Target, a TlpA family protein disulfide reductase from Bacteroidota: MRKTLFLLWAVVCVFSVKAQDTLSFIKATQLTAWRQTTSDTVYVLSFWATWCAPCLAELPHFEKLNTEYAREPVQVVLVSTDFRRDVERRLKPFLERQGLKSRVVFLDEKTPNDWIDLVSPEWSGAIPATLIVRPKTRFERFFERQVSYDDLQQAVQEALKQ

Starting design, an 87-residue minibinder: DEEEIERLEEALDELEDRVDEEDDEELKELMKKLKKKLLKLARRGLGKSEKLRKLFRRFKMLRQYIRADPKGAKDEIKDFIKDVEKQ

The predicted pose of the binder on its target:
């Protein structure tokens, strides 16, 4: 009885430890790495910022996608384009309030000049923007607009069929 | 291209109107300075150098920030003006 209850308690604690609890800082080279990986994964990259109201409005669609495709080779990554000086005063407080389940990274580059072309050479730099890639098949889909869940689902389904 | 310069001027006028809502004299002066410097650079920078192209793309993202939170964008406006002045 007591030993069995202790083991169940320990298992619950182990599962609880891996909640998203830290913000990862990435460099623009990570964007290149996602395009060049040999793993057969569909990456869904949301480019957003805390000050971007239409970006915030679409975040629930990415959260739904992350949940619906949790058992598929699909990784949702929310790439913050906030300025470095706003990480502590805006980004971290926002993440604490929202409790996002998708992976969130901060793109730690001095200026957008260093990474806009790595995402898409035709990108104007406006957000929201979404990049969906399956590197193994060279599948790519880019949206320079607010997206619906249906937009995301259709693009991911197309990428998975490649 | 005269059409691109006209669109830039319209964008800067819109930002100036947005900034005027904040009742912040430093921010108003920064926006006037940004408008003057960036339009001058745009009219002069007909060579379309790679560095100028990247600067205008950076402006497009900064424009979105200024619209949303002009007071919060103040330091980014200052940094951008310095980079425009170096061209």

The site on the target combines an aromatic and nonpolar surface (W51, F83, P112, W115, I116), a loop from W123 to I127, and charged flanks, with D117 on one side and R85, R89 and R90 on the other. The binder lays helix 3 across this surface and brings helix 4 toward the arginines. All structures and binding effects here come from prediction, not from experiment.

## Candidate 1

R57->E/D79->T changes both helices. The binder's R57 pairs with the target's D117, rests on I116 and hydrogen-bonds to the W123 backbone, while D79 pairs with target R85. The variant is predicted to be a much weaker binder than the starting design, and it cannot be placed reliably. Removing salt bridges and setting an acid beside D117 could both contribute.

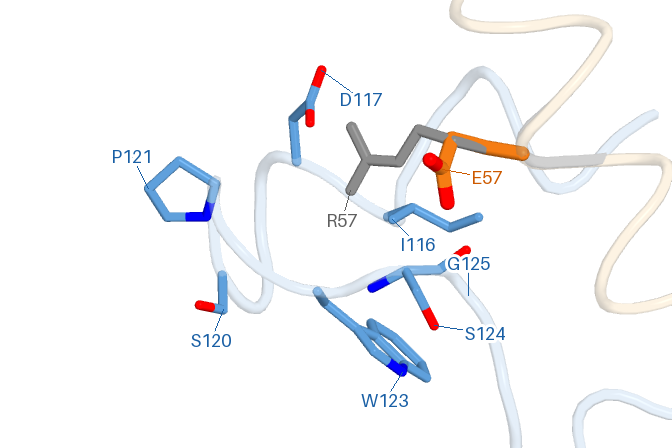
R57->E laid onto the earlier pose near I116, D117 and W123, with the old side chain gray, the new one orange and target residues blue. Dashes in these pictures mark polar contacts in a single prediction; only those that persist from model to model count as bonds in the text.

## Candidate 2

D75->A shortens a helix 4 residue lying against the target's R85. In this variant, the modelled hold on the target is stronger, and the mutation is kept. Alanine still touches R85, and binder R57 and M61 gain contacts with target S124 and W123. The aspartate formed no salt bridge, so a small, helix-friendly residue probably fills the spot at less cost.

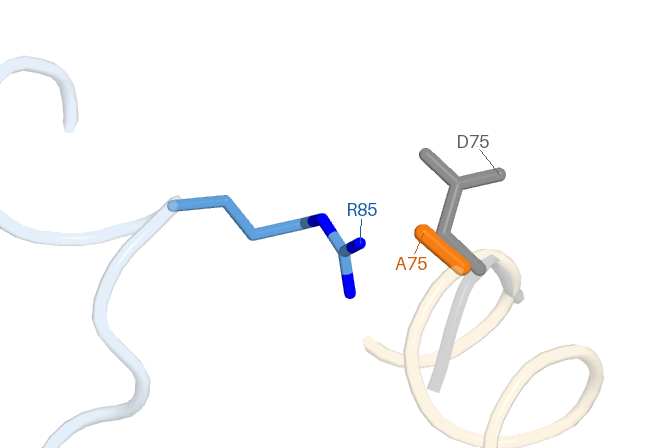
D75->A beside the target's R85.

## Candidate 3

R57->Q/D83->E replaces the arginine paired with the target's D117 and an aspartate that grazes T111. Compared with the best design so far, it is predicted to enhance affinity, and both mutations carry forward. Q57 hydrogen-bonds to D117 and keeps the I116 and W123 backbone contacts, while binder E83 has no lasting partner. A neutral amide apparently suffices at 57, though the gain cannot be assigned to either change.

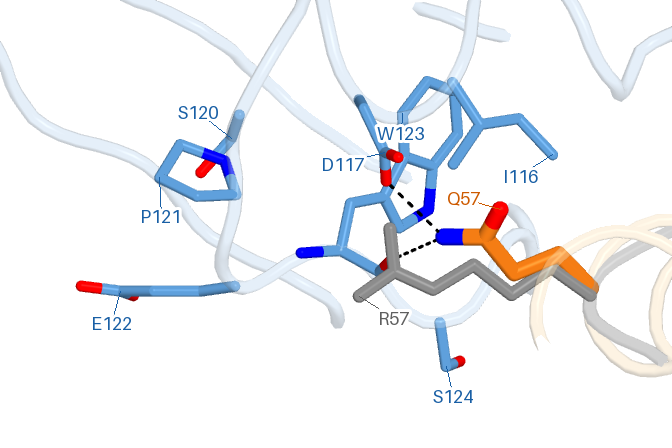
R57->Q with the target's I116, D117 and W123.

## Candidate 4

K54->L/Q64->L puts leucines on helix 3. K54 lies against the target's N113, and Q64 touches W51 and A126 and hydrogen-bonds to the I127 backbone. The result is a much weaker predicted binder than the best design so far. L54 stays on N113, but L64 retains only W51, and Q57 loses its bond to target W123. Leucine cannot hydrogen-bond through its side chain, so lost anchoring to the loop is a plausible cause.

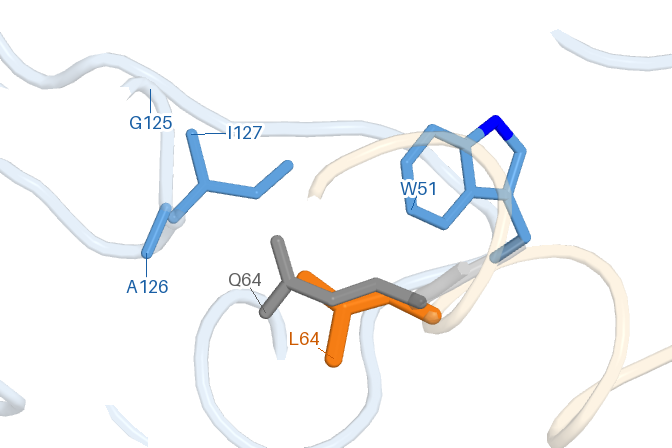
Q64->L among the target's W51, A126 and I127.

## Candidate 5

R53->S removes an arginine that forms a salt bridge with the target's D117. The computed hold on the target is far weaker. Serine makes no lasting contact, which suggests that this position needs reach, positive charge or both.

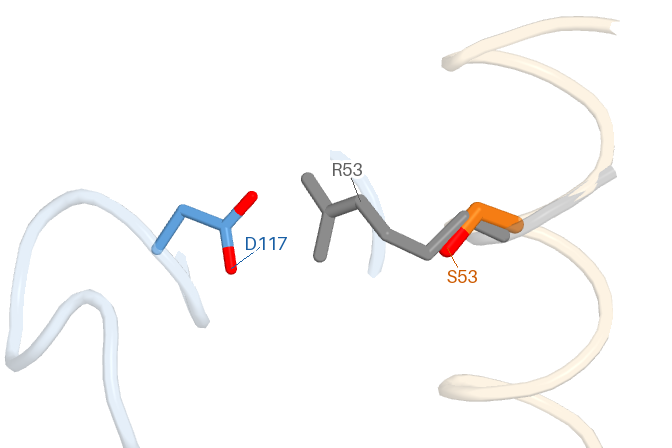
R53->S near the target's D117.

## Candidate 6

In D1->Q/M31->V/E50->K/K54->N, the first two positions have no regular target contact, E50 sits near the like-charged target D117, and K54 touches N113. The combination is predicted to reduce affinity. K50 pairs with the target's D114, and N54 meets T111 and hydrogen-bonds to N113. However, binder R53 and Q57 both let go of D117, which may outweigh those additions.

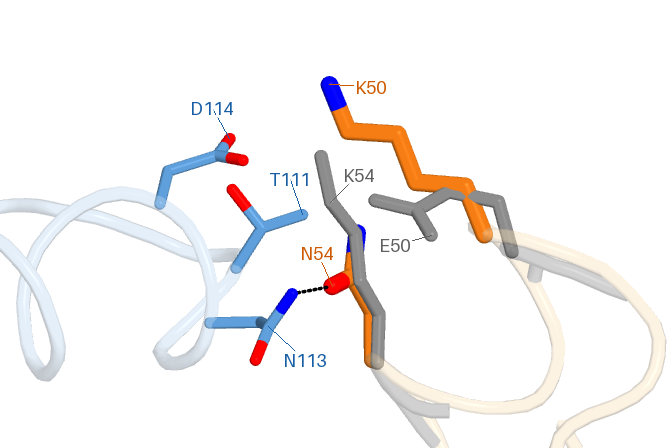
K54->N and E50->K near the target's T111, N113 and D114, with the old binder laid onto the new pose.

## Candidate 7

K54->H/A75->R changes the residues resting on the target's N113 and R85, respectively. This variant is modelled as a much weaker binder than the best design so far. H54 adds a hydrogen bond to D117, but R75 brings positive charge close to target R85 and R89. Repulsion is the likelier culprit, although neither mutation is tested alone.

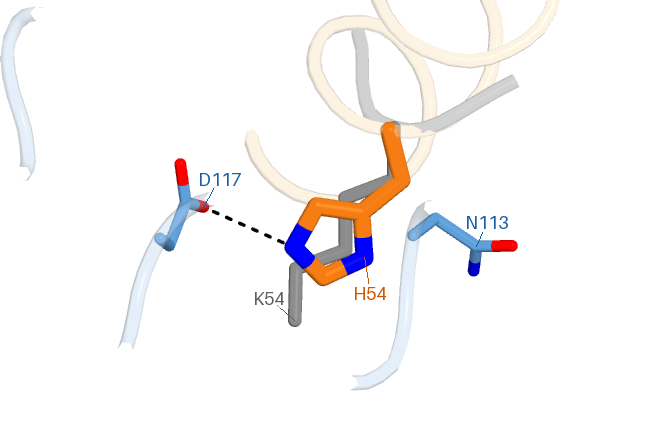
K54->H beside the target's N113 and D117.

## Candidate 8

E76->R reverses the charge of a residue that lies on the target's F83 and pairs with R85. The predicted hold is far weaker. R76 touches F83 and P112 but loses the salt bridge, the binder shifts, and R53 separates from target D117. The acid probably helps position the whole binder.

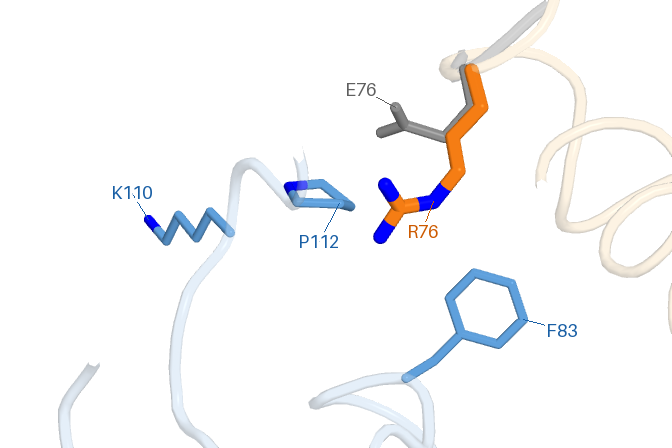
E76->R near the target's F83, K110 and P112, with the old binder laid onto the new pose.

## Candidate 9

Y65->E replaces a tyrosine that sits against the target's W51 and F83 and hydrogen-bonds to D86. It is predicted to reduce affinity sharply, and no trustworthy arrangement of the complex emerges. Glutamate presumably fails to cover the aromatic surface while placing negative charge beside D86.

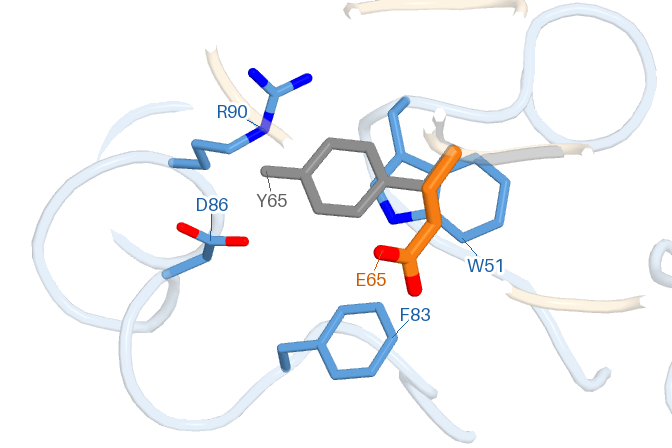
Y65->E laid onto the earlier pose among the target's W51, F83, D86 and R90.

## Candidate 10

R53->K/R58->S/K60->I/R67->M alters much of helix 3. R53 pairs with the target's D117, R58 lies along T111 to N113, K60 touches S124 and A126, and R67 has no regular partner. The variant is predicted to bind about as well as the best design so far, and is not adopted. I60 keeps the loop contacts, M67 remains unengaged, S58 only brushes P112 and N113, and K53 just reaches D117. Retaining positive charge at 53 may be enough, and the charges at 58, 60 and 67 look dispensable, unless opposing effects cancel.

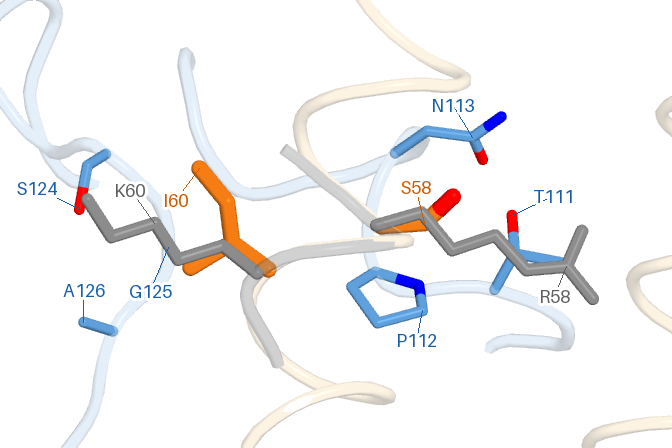
K60->I and R58->S against the target's T111 to N113 and S124 to A126.

## Candidate 11

R53->N gives the partner of the target's D117 a neutral amide. The modelled hold is much weaker. Like serine, asparagine finds no stable contact, so polarity alone seems insufficient here.

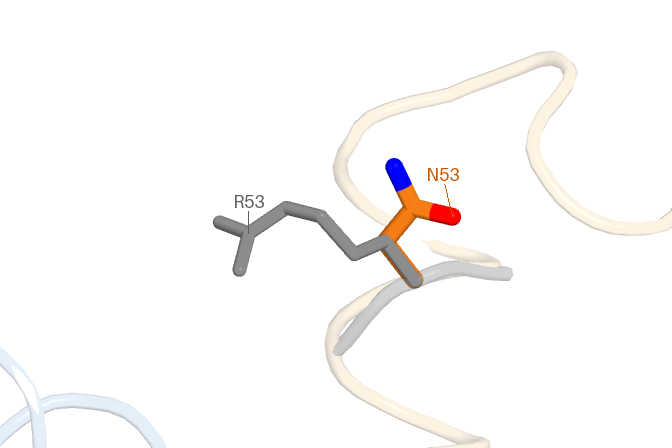
R53->N with the old binder laid onto the new pose and no target residue close enough to draw.

## Candidate 12

R53->H/K54->Y/Q57->T/D79->Q changes the residues bonded to the target's D117 (R53 and Q57), resting on N113 (K54) and paired with R85 (D79). It is predicted to lower affinity greatly, and the binder moves on the site. Y54 hydrogen-bonds to D117 and T57 to the S124 backbone, but H53 and Q79 only skim their former partners. The new bonds apparently cannot replace the salt bridges on both flanks.

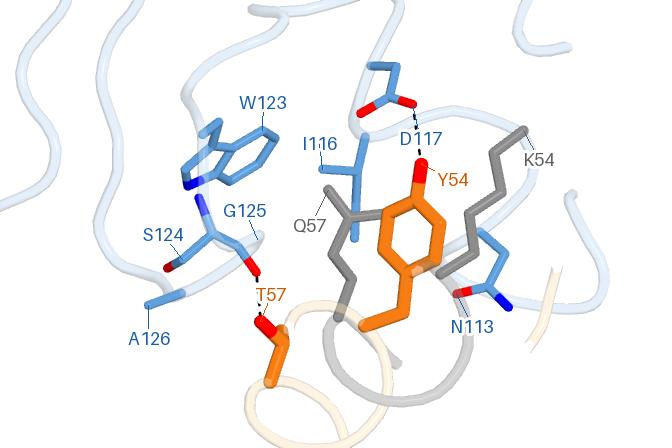
Q57->T and K54->Y near the target's N113, I116, D117 and S124.

## Candidate 13

R53->H/K54->R/D69->S/E76->K replaces residues that meet the target's D117, N113, R90, and F83 and R85, respectively. This is a far weaker predicted binder than the best design so far, with no dependable placement. Blame cannot be apportioned, but the result agrees with the earlier losses from neutralizing 53 and making 76 positive.

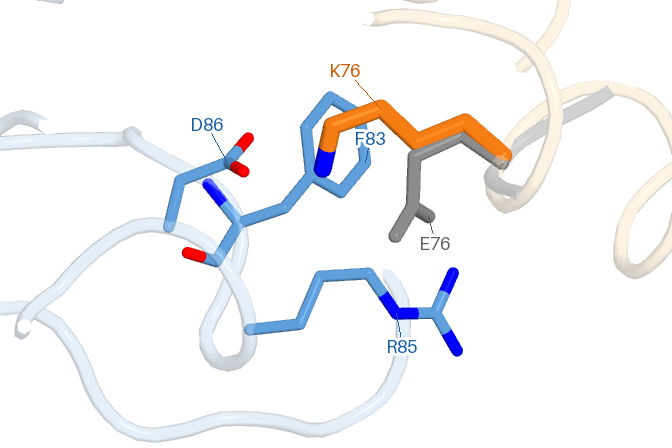
E76->K laid onto the earlier pose near the target's F83, R85 and D86.

## Candidate 14

In Q57->V/R58->Q, the old Q57 touches the target's I116 and hydrogen-bonds to D117 and the W123 backbone, while R58 lies along T111 to N113. The computed hold is weaker. Q58 keeps T111 and P112, whereas V57 touches only N113, and binder K60 leaves the target's loop. Since 58 tolerated serine in candidate 10, the short, nonpolar valine is the more likely cause.

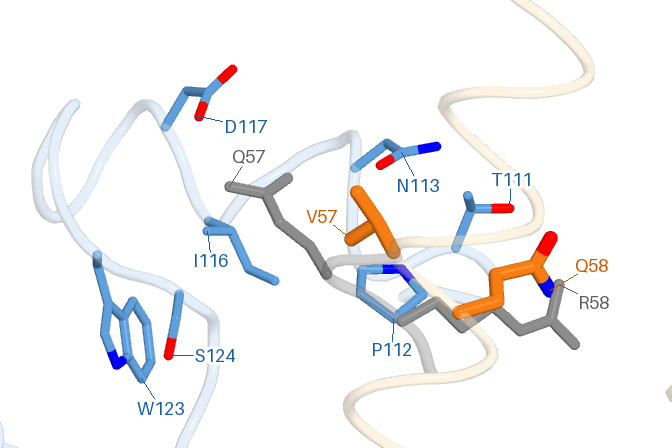
Q57->V and R58->Q with the target's T111 to N113, I116, D117 and W123.

## Candidate 15

K54->N, now on its own, shortens the lysine resting on the target's N113. It is predicted to reduce affinity. N54 again touches T111 and hydrogen-bonds to N113, and again binder R53 parts from target D117. This mutation could therefore account for the loss in candidate 6, perhaps by drawing the helix away from D117.

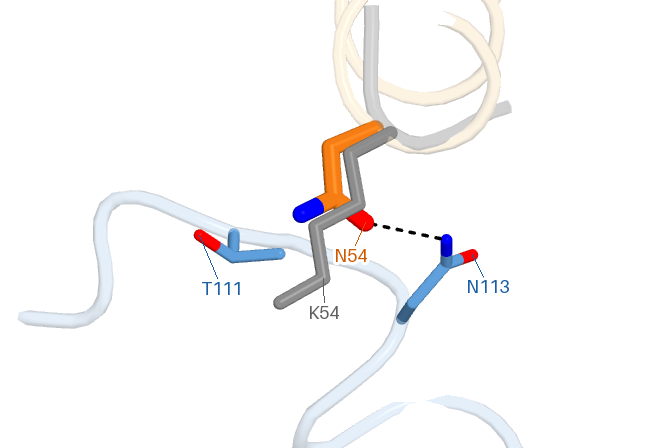
K54->N beside the target's T111 and N113, with the old binder laid onto the new pose.

## Candidate 16

In S49->P/K60->T/G72->S/A75->G, S49 and G72 have no regular contact in the best design so far, K60 touches the target's S124 and A126, and A75 touches R85. The variant is predicted to be a stronger binder, and all four mutations are kept. T60 fits against S124 to A126 and hydrogen-bonds to the S124 backbone. S72 and G75 make backbone hydrogen bonds with target R89 and R85, binder K54 gains a salt bridge to D117, and P49 makes no lasting contact. Smaller residues at 60 and 75 may allow a closer fit, but no mutation is isolated.

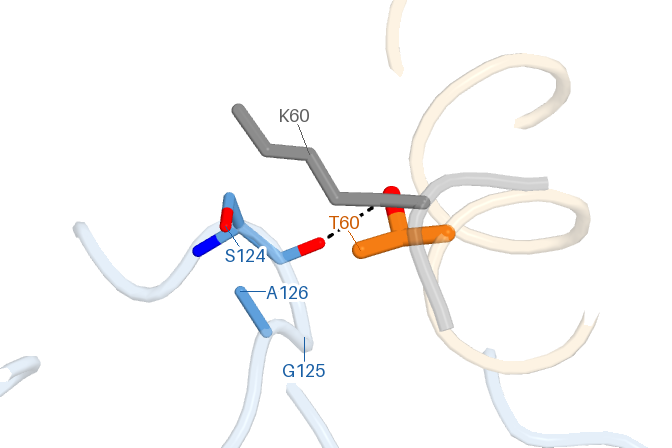
K60->T against the target's S124, G125 and A126.

## The final design

Candidate 16 is the best overall, with a confidently modelled interface and much stronger predicted binding than the start. It carries S49->P/R57->Q/K60->T/G72->S/D75->G/D83->E.

Final sequence: DEEEIERLEEALDELEDRVDEEDDEELKELMKKLKKKLLKLARRGLGKPEKLRKLFQRFTMLRQYIRADPKSAKGEIKDFIKEVEKQ

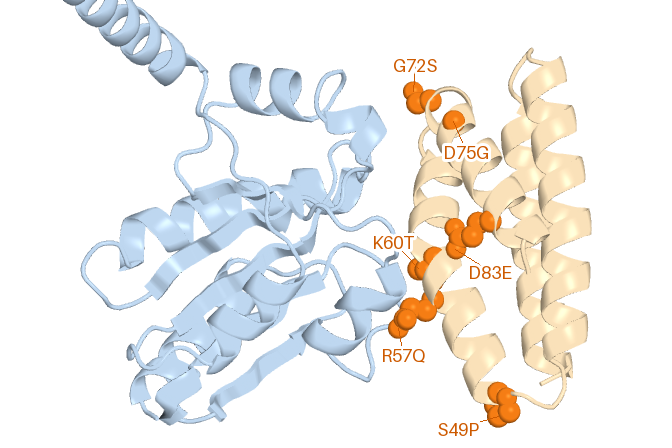
The final complex, with the target pale blue, the binder pale orange and side chains that differ from the start as orange spheres.

## What this target wants

The predictions favor a nonpolar center between oppositely charged flanks. In the center, binder Y65 supplies an aromatic ring for the target's W51 and F83 and a hydrogen bond to D86. M61 and A68 add nonpolar contact, though neither was varied. Along the target's loop, the favored residues can bond to its backbone: glutamine at binder position 64 and threonine at 60.

Facing the target's D117, the predictions favor long, positive side chains at binder positions 53 and 54 and a long hydrogen-bonding one, such as glutamine, at 57. Facing its arginines, they favor an acid at 76 and a small residue at 75. The acids at 69 and 79 also form salt bridges, but were changed only in combinations. Binder positions 58 and 67 appear permissive.

The things to avoid are short neutral residues at 53, asparagine at 54, an acid at 65 and positive charge at 76, and probably also positive charge at 75, an acid or valine at 57 and leucine at 64.